Designing a minibinder against a Streptomyces diadenosine tetraphosphate hydrolase

A tryptophan in a helix is the landmark of this site on diadenosine tetraphosphate hydrolase, from an unclassified Streptomyces. The site also takes in a strand, loops and a further helix.

Target sequence: MTADWRMDRIGAALKGETPTVMRRMPSGFAVIGDVQFLPGNSVLLVNQPQVQRLSFLSDMDQLGEAVETACRRLDPAFRRVNLEILGNTDPFLHAHVWPRFEWESADVVGAPVWLYPRERWNDQRFRLGPQHDVLRDAIGGELDRRRSGI

Starting binder, 93 residues: MKLINYNIYISPEKEDDGTKKIIIYIEDIETGKVYRIKIKIDPNGKVKYKVEKVSEDEFFNINPDFDEFDFDKESDTEIPEVVEEVIDFFLNL

Predicted structure:
């Protein structure tokens, strides 16, 4: 993936060029994460690069609730979600929604997800694939259900 | 407010009795100042929260199990607008 694609992720999502979009949201797009070592990992991408709005926080919370509901239904080891906004790692504002589970290794279970070892991030076994479609569809369905309650 | 100027970590948790506990860390990227916010909402909707200024190392070495709430210590830390806005958002969900 080129640096130009990363700088134009919002434009690519609007063109349907990122197959990971689950749903549009008021502030941007809810996407399923590329790396699924914590299955259900999702990202809120803003609708425009410069938008800094309370609607972003509302969408982040709604995505977090959708991920929590889907993950709790599908995995009894689900604990909670962690929400992360990391302003210094990407020129575009986005929020990460990380489900956390009781089966996580002892060396990482007590730490924020950005501290997971690099080899986990690069492990092809955890790349997004068809085995994640059920969970992805469940998250999207929860987003649909919650949209009427906004 | 420009959220890209901050690193923000939020760990909400609901206990079996319906009590909600939310731990939030906010780092101002430019200054390195870090604020920890603990919010507790009991099942009846009663809210307590506390804001503390903490070391930058605490932000990078956070344990997600932030279960110990100690409201006996008062914070007289001046509260940046971004911290107030995030607190207000979670209190008004």

All structures and outcomes here are predictions from a model, and none has been checked by experiment.

1. What happens with I8L and I62S? The design is predicted to bind worse, and both are dropped. Binder Leu8 keeps isoleucine's backbone pairing and side-chain contact with target Ile85. In a binder loop, however, Ser62 gives up target Pro112 and only grazes Gly110, so lost nonpolar contact is a plausible cause.

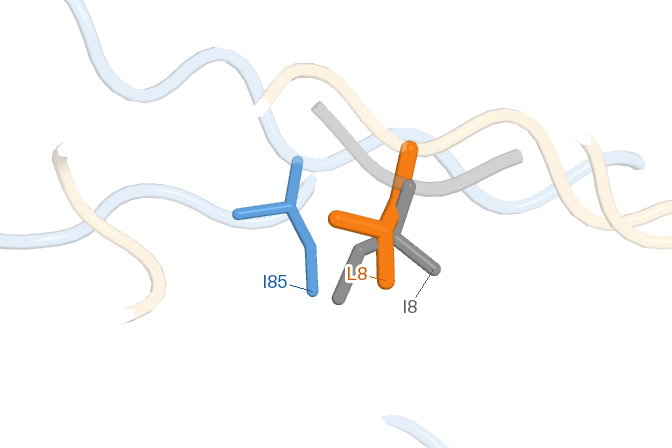
I8L beside target Ile85, with the old side chain gray, the new one orange and target residues blue. Here and below, any dashes link polar atoms that lie close in one sampled model; the text goes by what most predictions agree on, which may be fewer bonds.

2. How do N7P and F89L fare? They are expected to reduce affinity sharply, and the model cannot place the binder reliably. Binder Asn7 had hydrogen-bonded to the backbone of target Gly87, while Phe89, in the binder's second helix, lay against target Leu57, Ser58 and Asp61. Proline suits strands poorly and leucine covers less surface, so either could be responsible.

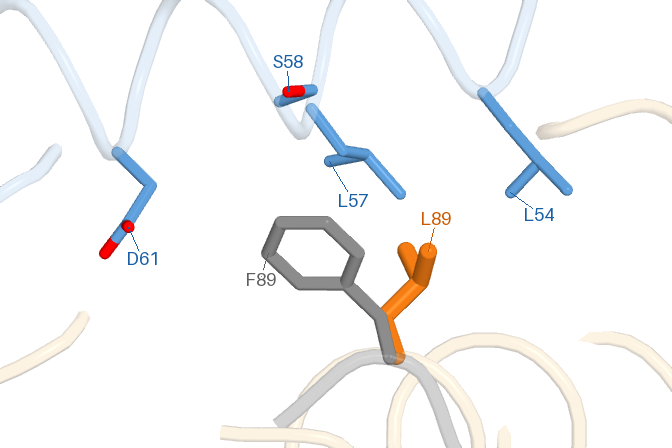
F89L laid onto the earlier pose, with target Leu54, Leu57, Ser58 and Asp61.

3. What about Y6H and I10H, both in the binder's first strand? The design is far less likely to bind, by the model, and its placement is uncertain. The original residues paired through their backbones with target Gly87 and Leu83. Binder Ile10 also rested against target Met60 and Leu83, a greasy patch that may suit polar histidine poorly.

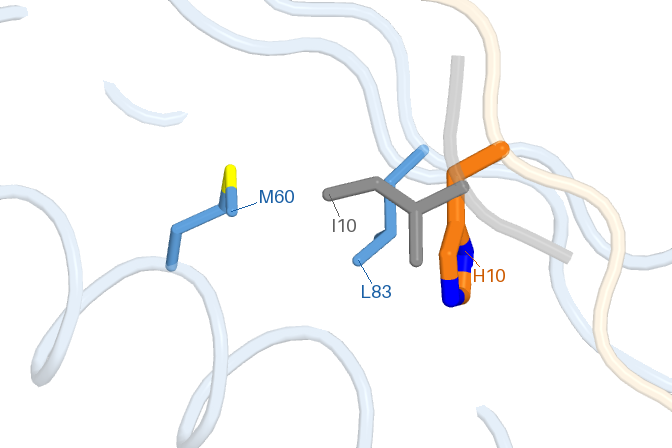
I10H with target Met60 and Leu83.

4. Do I4L and N63D, both in binder loops, make a difference? They are predicted to strengthen binding and are carried forward. Binder Ile4 only brushed the target, whereas Leu4 settles against target Leu93 and forms a backbone hydrogen bond with Asn88, perhaps extending the strand pairing. Binder position 63 merely skims target Gly110 either way.

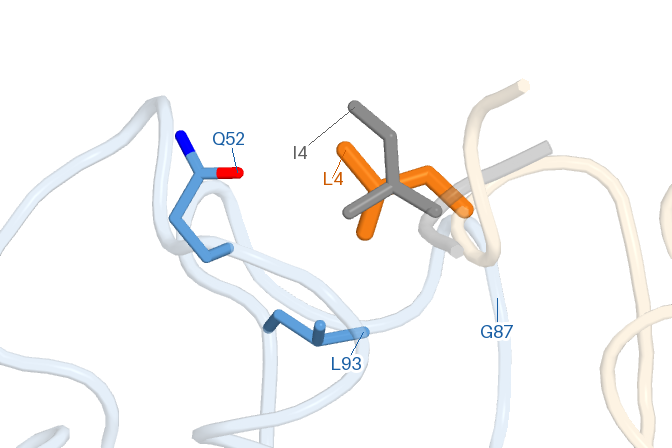
I4L with target Gln52, Gly87 and Leu93.

5. Where do Y9N, I10M and F89Y lead? The design underperforms the best design so far in silico. Binder Asn9 hydrogen-bonds to target Glu84 but loses tyrosine's contacts with Asn82, Pro112 and Trp114. Binder Met10 preserves isoleucine's contacts, while Tyr89 retains only target Leu57. Reduced packing may explain the result.

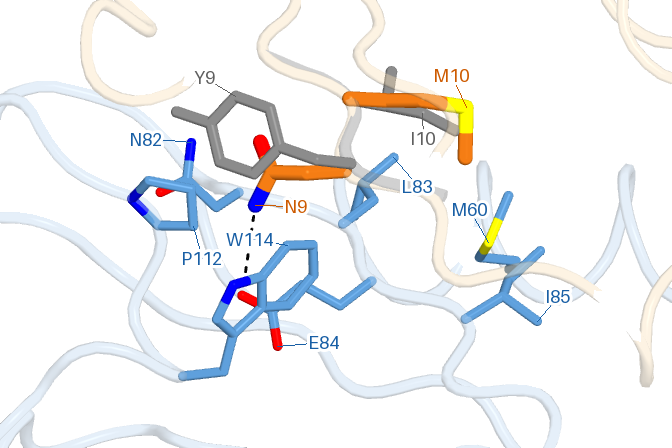
Y9N and I10M with target Met60, Asn82, Leu83, Glu84, Ile85, Pro112 and Trp114.

6. What do the aromatic substitutions M1Y and D65W do? Predicted binding is about the same, and neither is kept. Binder Tyr1 trades target Arg53 for Pro49, and Trp65 reaches target Arg79 and Val109 where aspartate had no lasting partner. Binder Ile62 loses its backbone bond to target Gly110, so gains and losses may cancel.

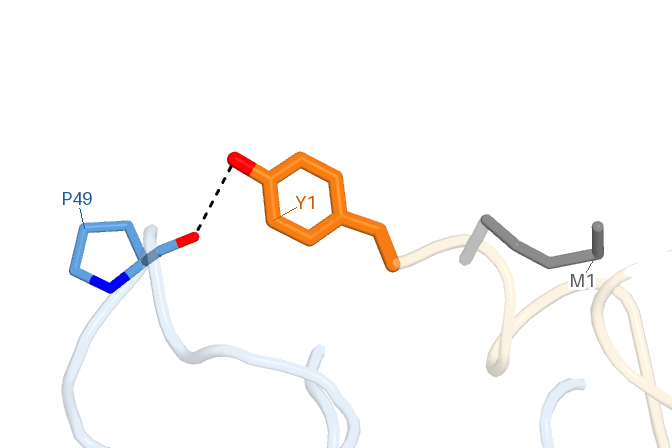
M1Y near target Pro49, with the old binder laid onto the new pose.

7. How does the model judge I62L with F90M? It expects enhanced affinity, and both stay. Binder Leu62 holds target Gly110 and Pro112 as isoleucine did, and Met90 makes no lasting contact where phenylalanine grazed target Met60. Binder Phe59 and Phe60 gain target Ala111 and Pro112, respectively, while binder Tyr9 shifts from Asn82 and Pro112 toward Leu86. This resettling may matter, since the substituted residues' own contacts explain little.

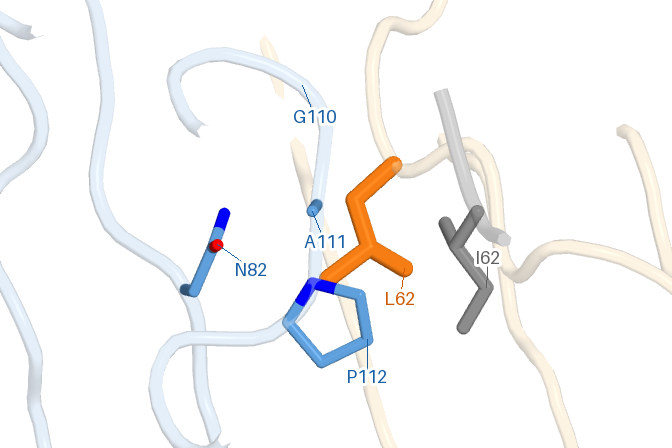
I62L with target Asn82, Gly110, Ala111 and Pro112, the old binder laid onto the new pose.

8. What follows from K2E and F59Y? Expected affinity hardly moves, so both are set aside. Binder Glu2 forms a salt bridge with target Arg53, where lysine had no steady partner. Tyr59, in the binder's first helix, hydrogen-bonds to the backbone of target Ala111 but loses Leu115. Such polar bonds may gain little over bonds to water.

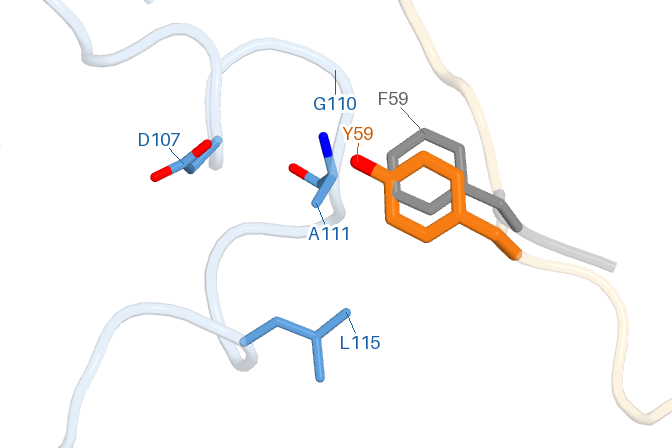
F59Y with target Asp107, Gly110, Ala111 and Leu115.

9. And Y9L with K14Q, in the binder's first strand? This design is more likely to bind, by the model, and becomes the best design so far. Binder Tyr9 lay against target Glu84, Leu86 and Trp114, whereas Leu9 nestles among Asn82, Pro112 and Trp114. Binder Ser11 and Glu13 gain bonds to target Arg80 and Arg79, respectively. Position 14 stays unengaged, though removing its positive charge near these arginines could contribute alongside leucine's fit.

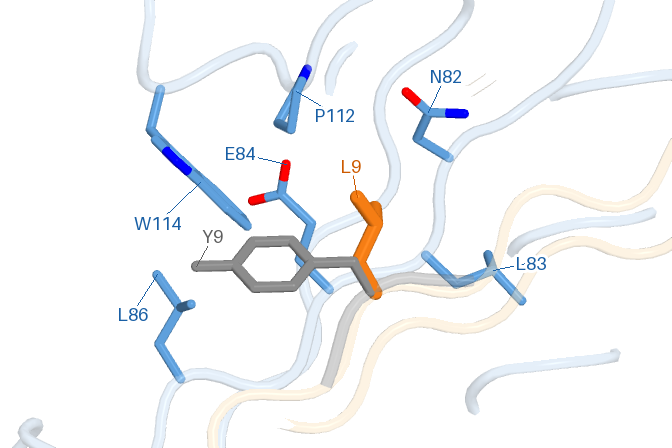
Y9L with target Asn82, Leu83, Glu84, Leu86, Pro112 and Trp114.

10. What is the effect of E13L and L62Q? They are predicted to weaken binding greatly, leaving no dependable arrangement of the complex. Binder Glu13 had formed salt bridges with target Arg79 and Arg80, which leucine cannot do. Binder Leu62 had rested against target Gly110 and Ala111, a surface that may be less hospitable to glutamine.

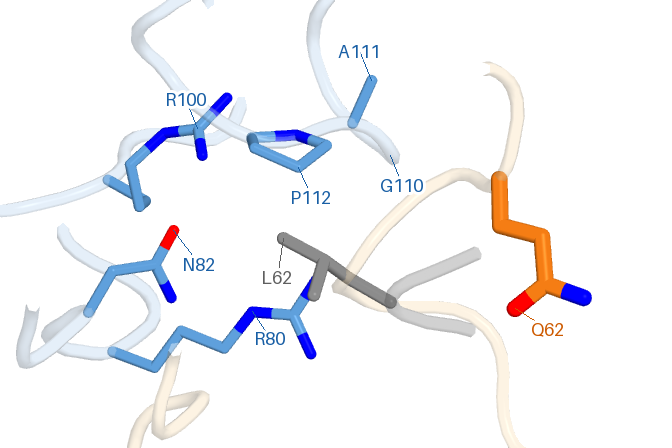
L62Q laid onto the earlier pose, with target Arg80, Asn82, Arg100, Gly110, Ala111 and Pro112.

11. How do M1E, K2S and F60Y compare? The design outperforms the best design so far in silico, and all are retained. Binder Glu1 bonds through its backbone to target Arg53, which methionine leaned against, and Ser2 now brushes it. Binder Tyr60 moves from target Pro112 and Trp114 to Leu115. A more negative binder tip may suit Arg53, although the similar charge change in design 8 brought no net gain.

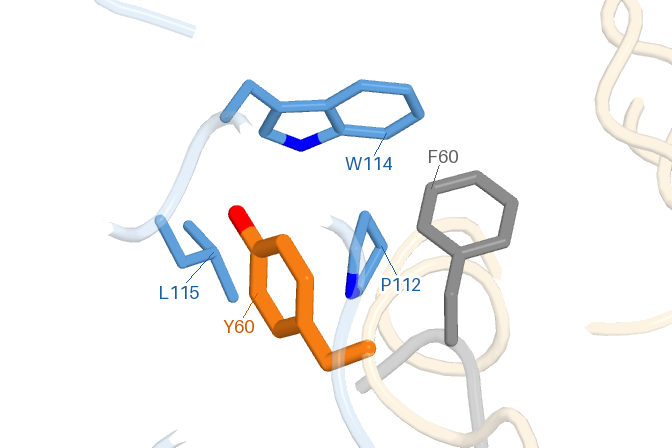
F60Y with target Pro112, Trp114 and Leu115.

12. What comes of E13F and L62Y? Binding is predicted to be much worse. Binder Phe13 touches target Arg80 but forfeits glutamate's salt bridges. Binder Tyr62 keeps target Gly110 and Ala111, swapping a bond to Arg80 for one to Asn82. Binder Asp63, by now bridging to target Arg79 and Arg80, loses both, and Asp65's new bridge to Arg80 apparently cannot compensate.

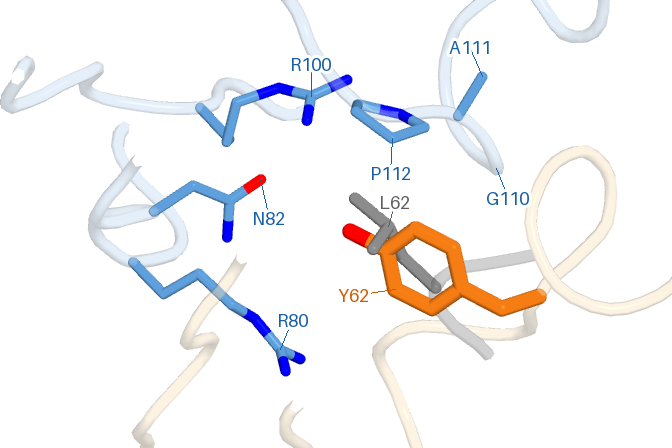
L62Y with target Arg80, Asn82, Arg100, Gly110, Ala111 and Pro112.

13. What if L62Y comes with E13D and F59Y? Affinity is expected to fall, though less steeply. Binder Asp13 bridges to target Arg80 but, being shorter than glutamate, misses Arg79, while Tyr59 adds a hydrogen bond to target Trp114. Binder Tyr62 again bonds to target Asn82, and Asp65 takes over Asp63's salt bridges. Keeping an acid at position 13 may soften the loss.

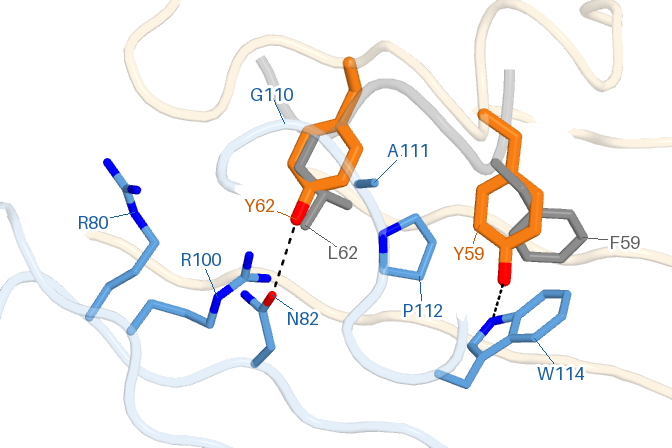
L62Y and F59Y with target Arg80, Asn82, Arg100, Gly110, Ala111, Pro112 and Trp114.

14. Do L3W and Y60F matter? The design is about as likely to bind, by the model, and is not adopted. Binder Trp3 keeps target Arg53 but exchanges Phe56 and Leu93 for Leu57 and Ile85. Binder Phe60 returns from target Leu115 to Pro112 and Trp114. These look like even trades between nonpolar surfaces.

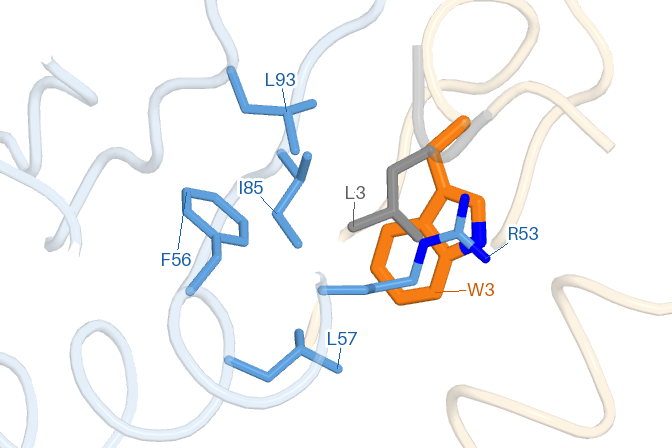
L3W with target Arg53, Phe56, Leu57, Ile85 and Leu93.

15. How do P12A and I29K turn out? The design underperforms badly in silico. Binder Ala12 loses proline's contact with target Val81. In a binder loop, Lys29 hydrogen-bonds to the backbone of target Gly87 but abandons Asn88, which isoleucine touched. Losing these supports at either end of the paired strand may loosen it.

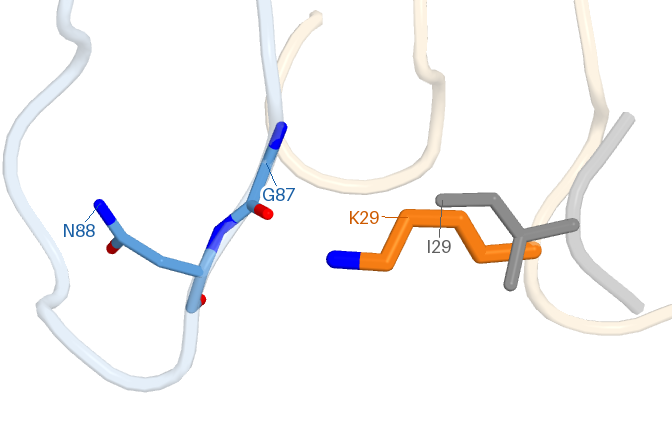
I29K with target Gly87 and Asn88.

16. What do L3F and L4N bring? Predicted affinity is essentially unchanged, and neither is kept. Binder Phe3 adds target Leu57 and Ile85 to leucine's contacts. Binder Asn4 makes a backbone bond to target Asn88 but gives up Phe92 and Leu93, possibly offsetting that gain.

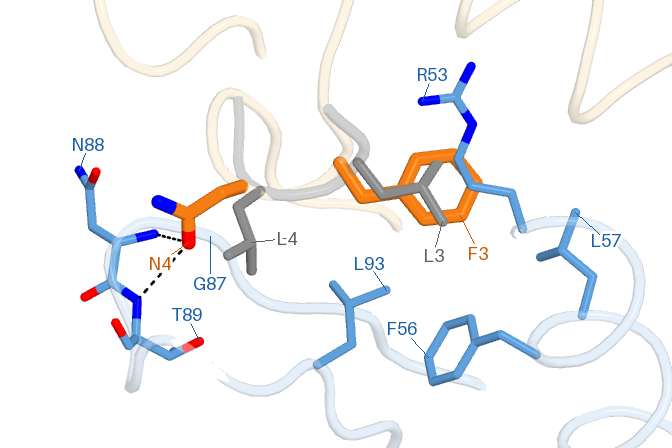
L3F and L4N with target Arg53, Phe56, Leu57, Gly87, Asn88, Thr89 and Leu93.

17. What happens with S11N and L62D? The design is predicted to bind far worse. Binder Asn11 keeps serine's bond to target Asn82 but loses Arg80, and Asp62 surrenders leucine's contacts, merely skimming target Gly110. Binder Glu13 also lets go of target Arg79. Aspartate probably prefers water to the surface that leucine covered.

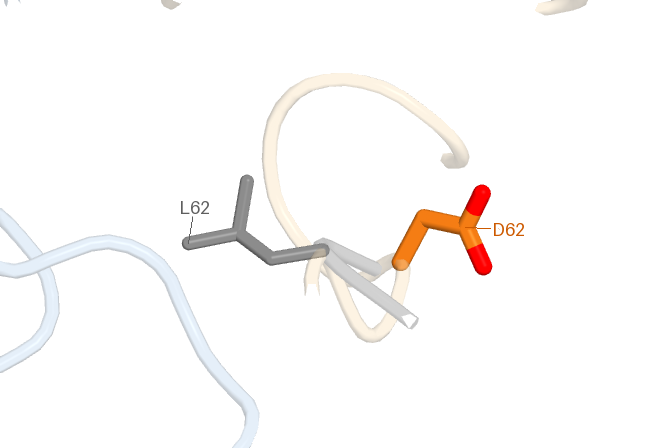
L62D, with the old binder laid onto the new pose.

The best design overall is design 11, carrying M1E, K2S, I4L, Y9L, K14Q, F60Y, I62L, N63D and F90M. It is predicted to bind far better than the start, and the model is confident of its interface.

Final binder: ESLLNYNILISPEQEDDGTKKIIIYIEDIETGKVYRIKIKIDPNGKVKYKVEKVSEDEFYNLDPDFDEFDFDKESDTEIPEVVEEVIDFMLNL

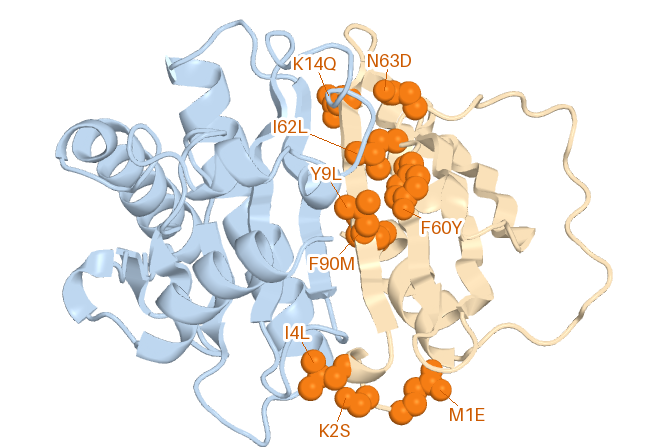
The final complex, with the target pale blue, the binder pale orange and side chains that differ from the start as orange spheres.

What does this target want? Since substitutions always came in groups, each preference is an inference. The predictions favor a binder strand whose positions 6, 8 and 10 pair with target Gly87, Ile85 and Leu83. They favor nonpolar side chains around it: binder Leu9 against target Pro112 and Trp114, Ile10 against Leu83, Pro12 against Val81, Ile29 against Gly87 and Asn88, Leu62 against Gly110 and Ala111, and Phe89 against Leu57. Binder Leu4 suits target Phe92 and Leu93, while position 3 accepts leucine or an aromatic, and positions 59 and 60 accept phenylalanine or tyrosine.

At target Arg79 and Arg80, the predictions favor the acids Glu13 and Asp63 on the binder, with small, polar Ser11 alongside. They weigh against proline at binder position 7, histidine at 10, removing the charge at 13, polar or aromatic residues at 62, and trading nonpolar packing for an extra hydrogen bond.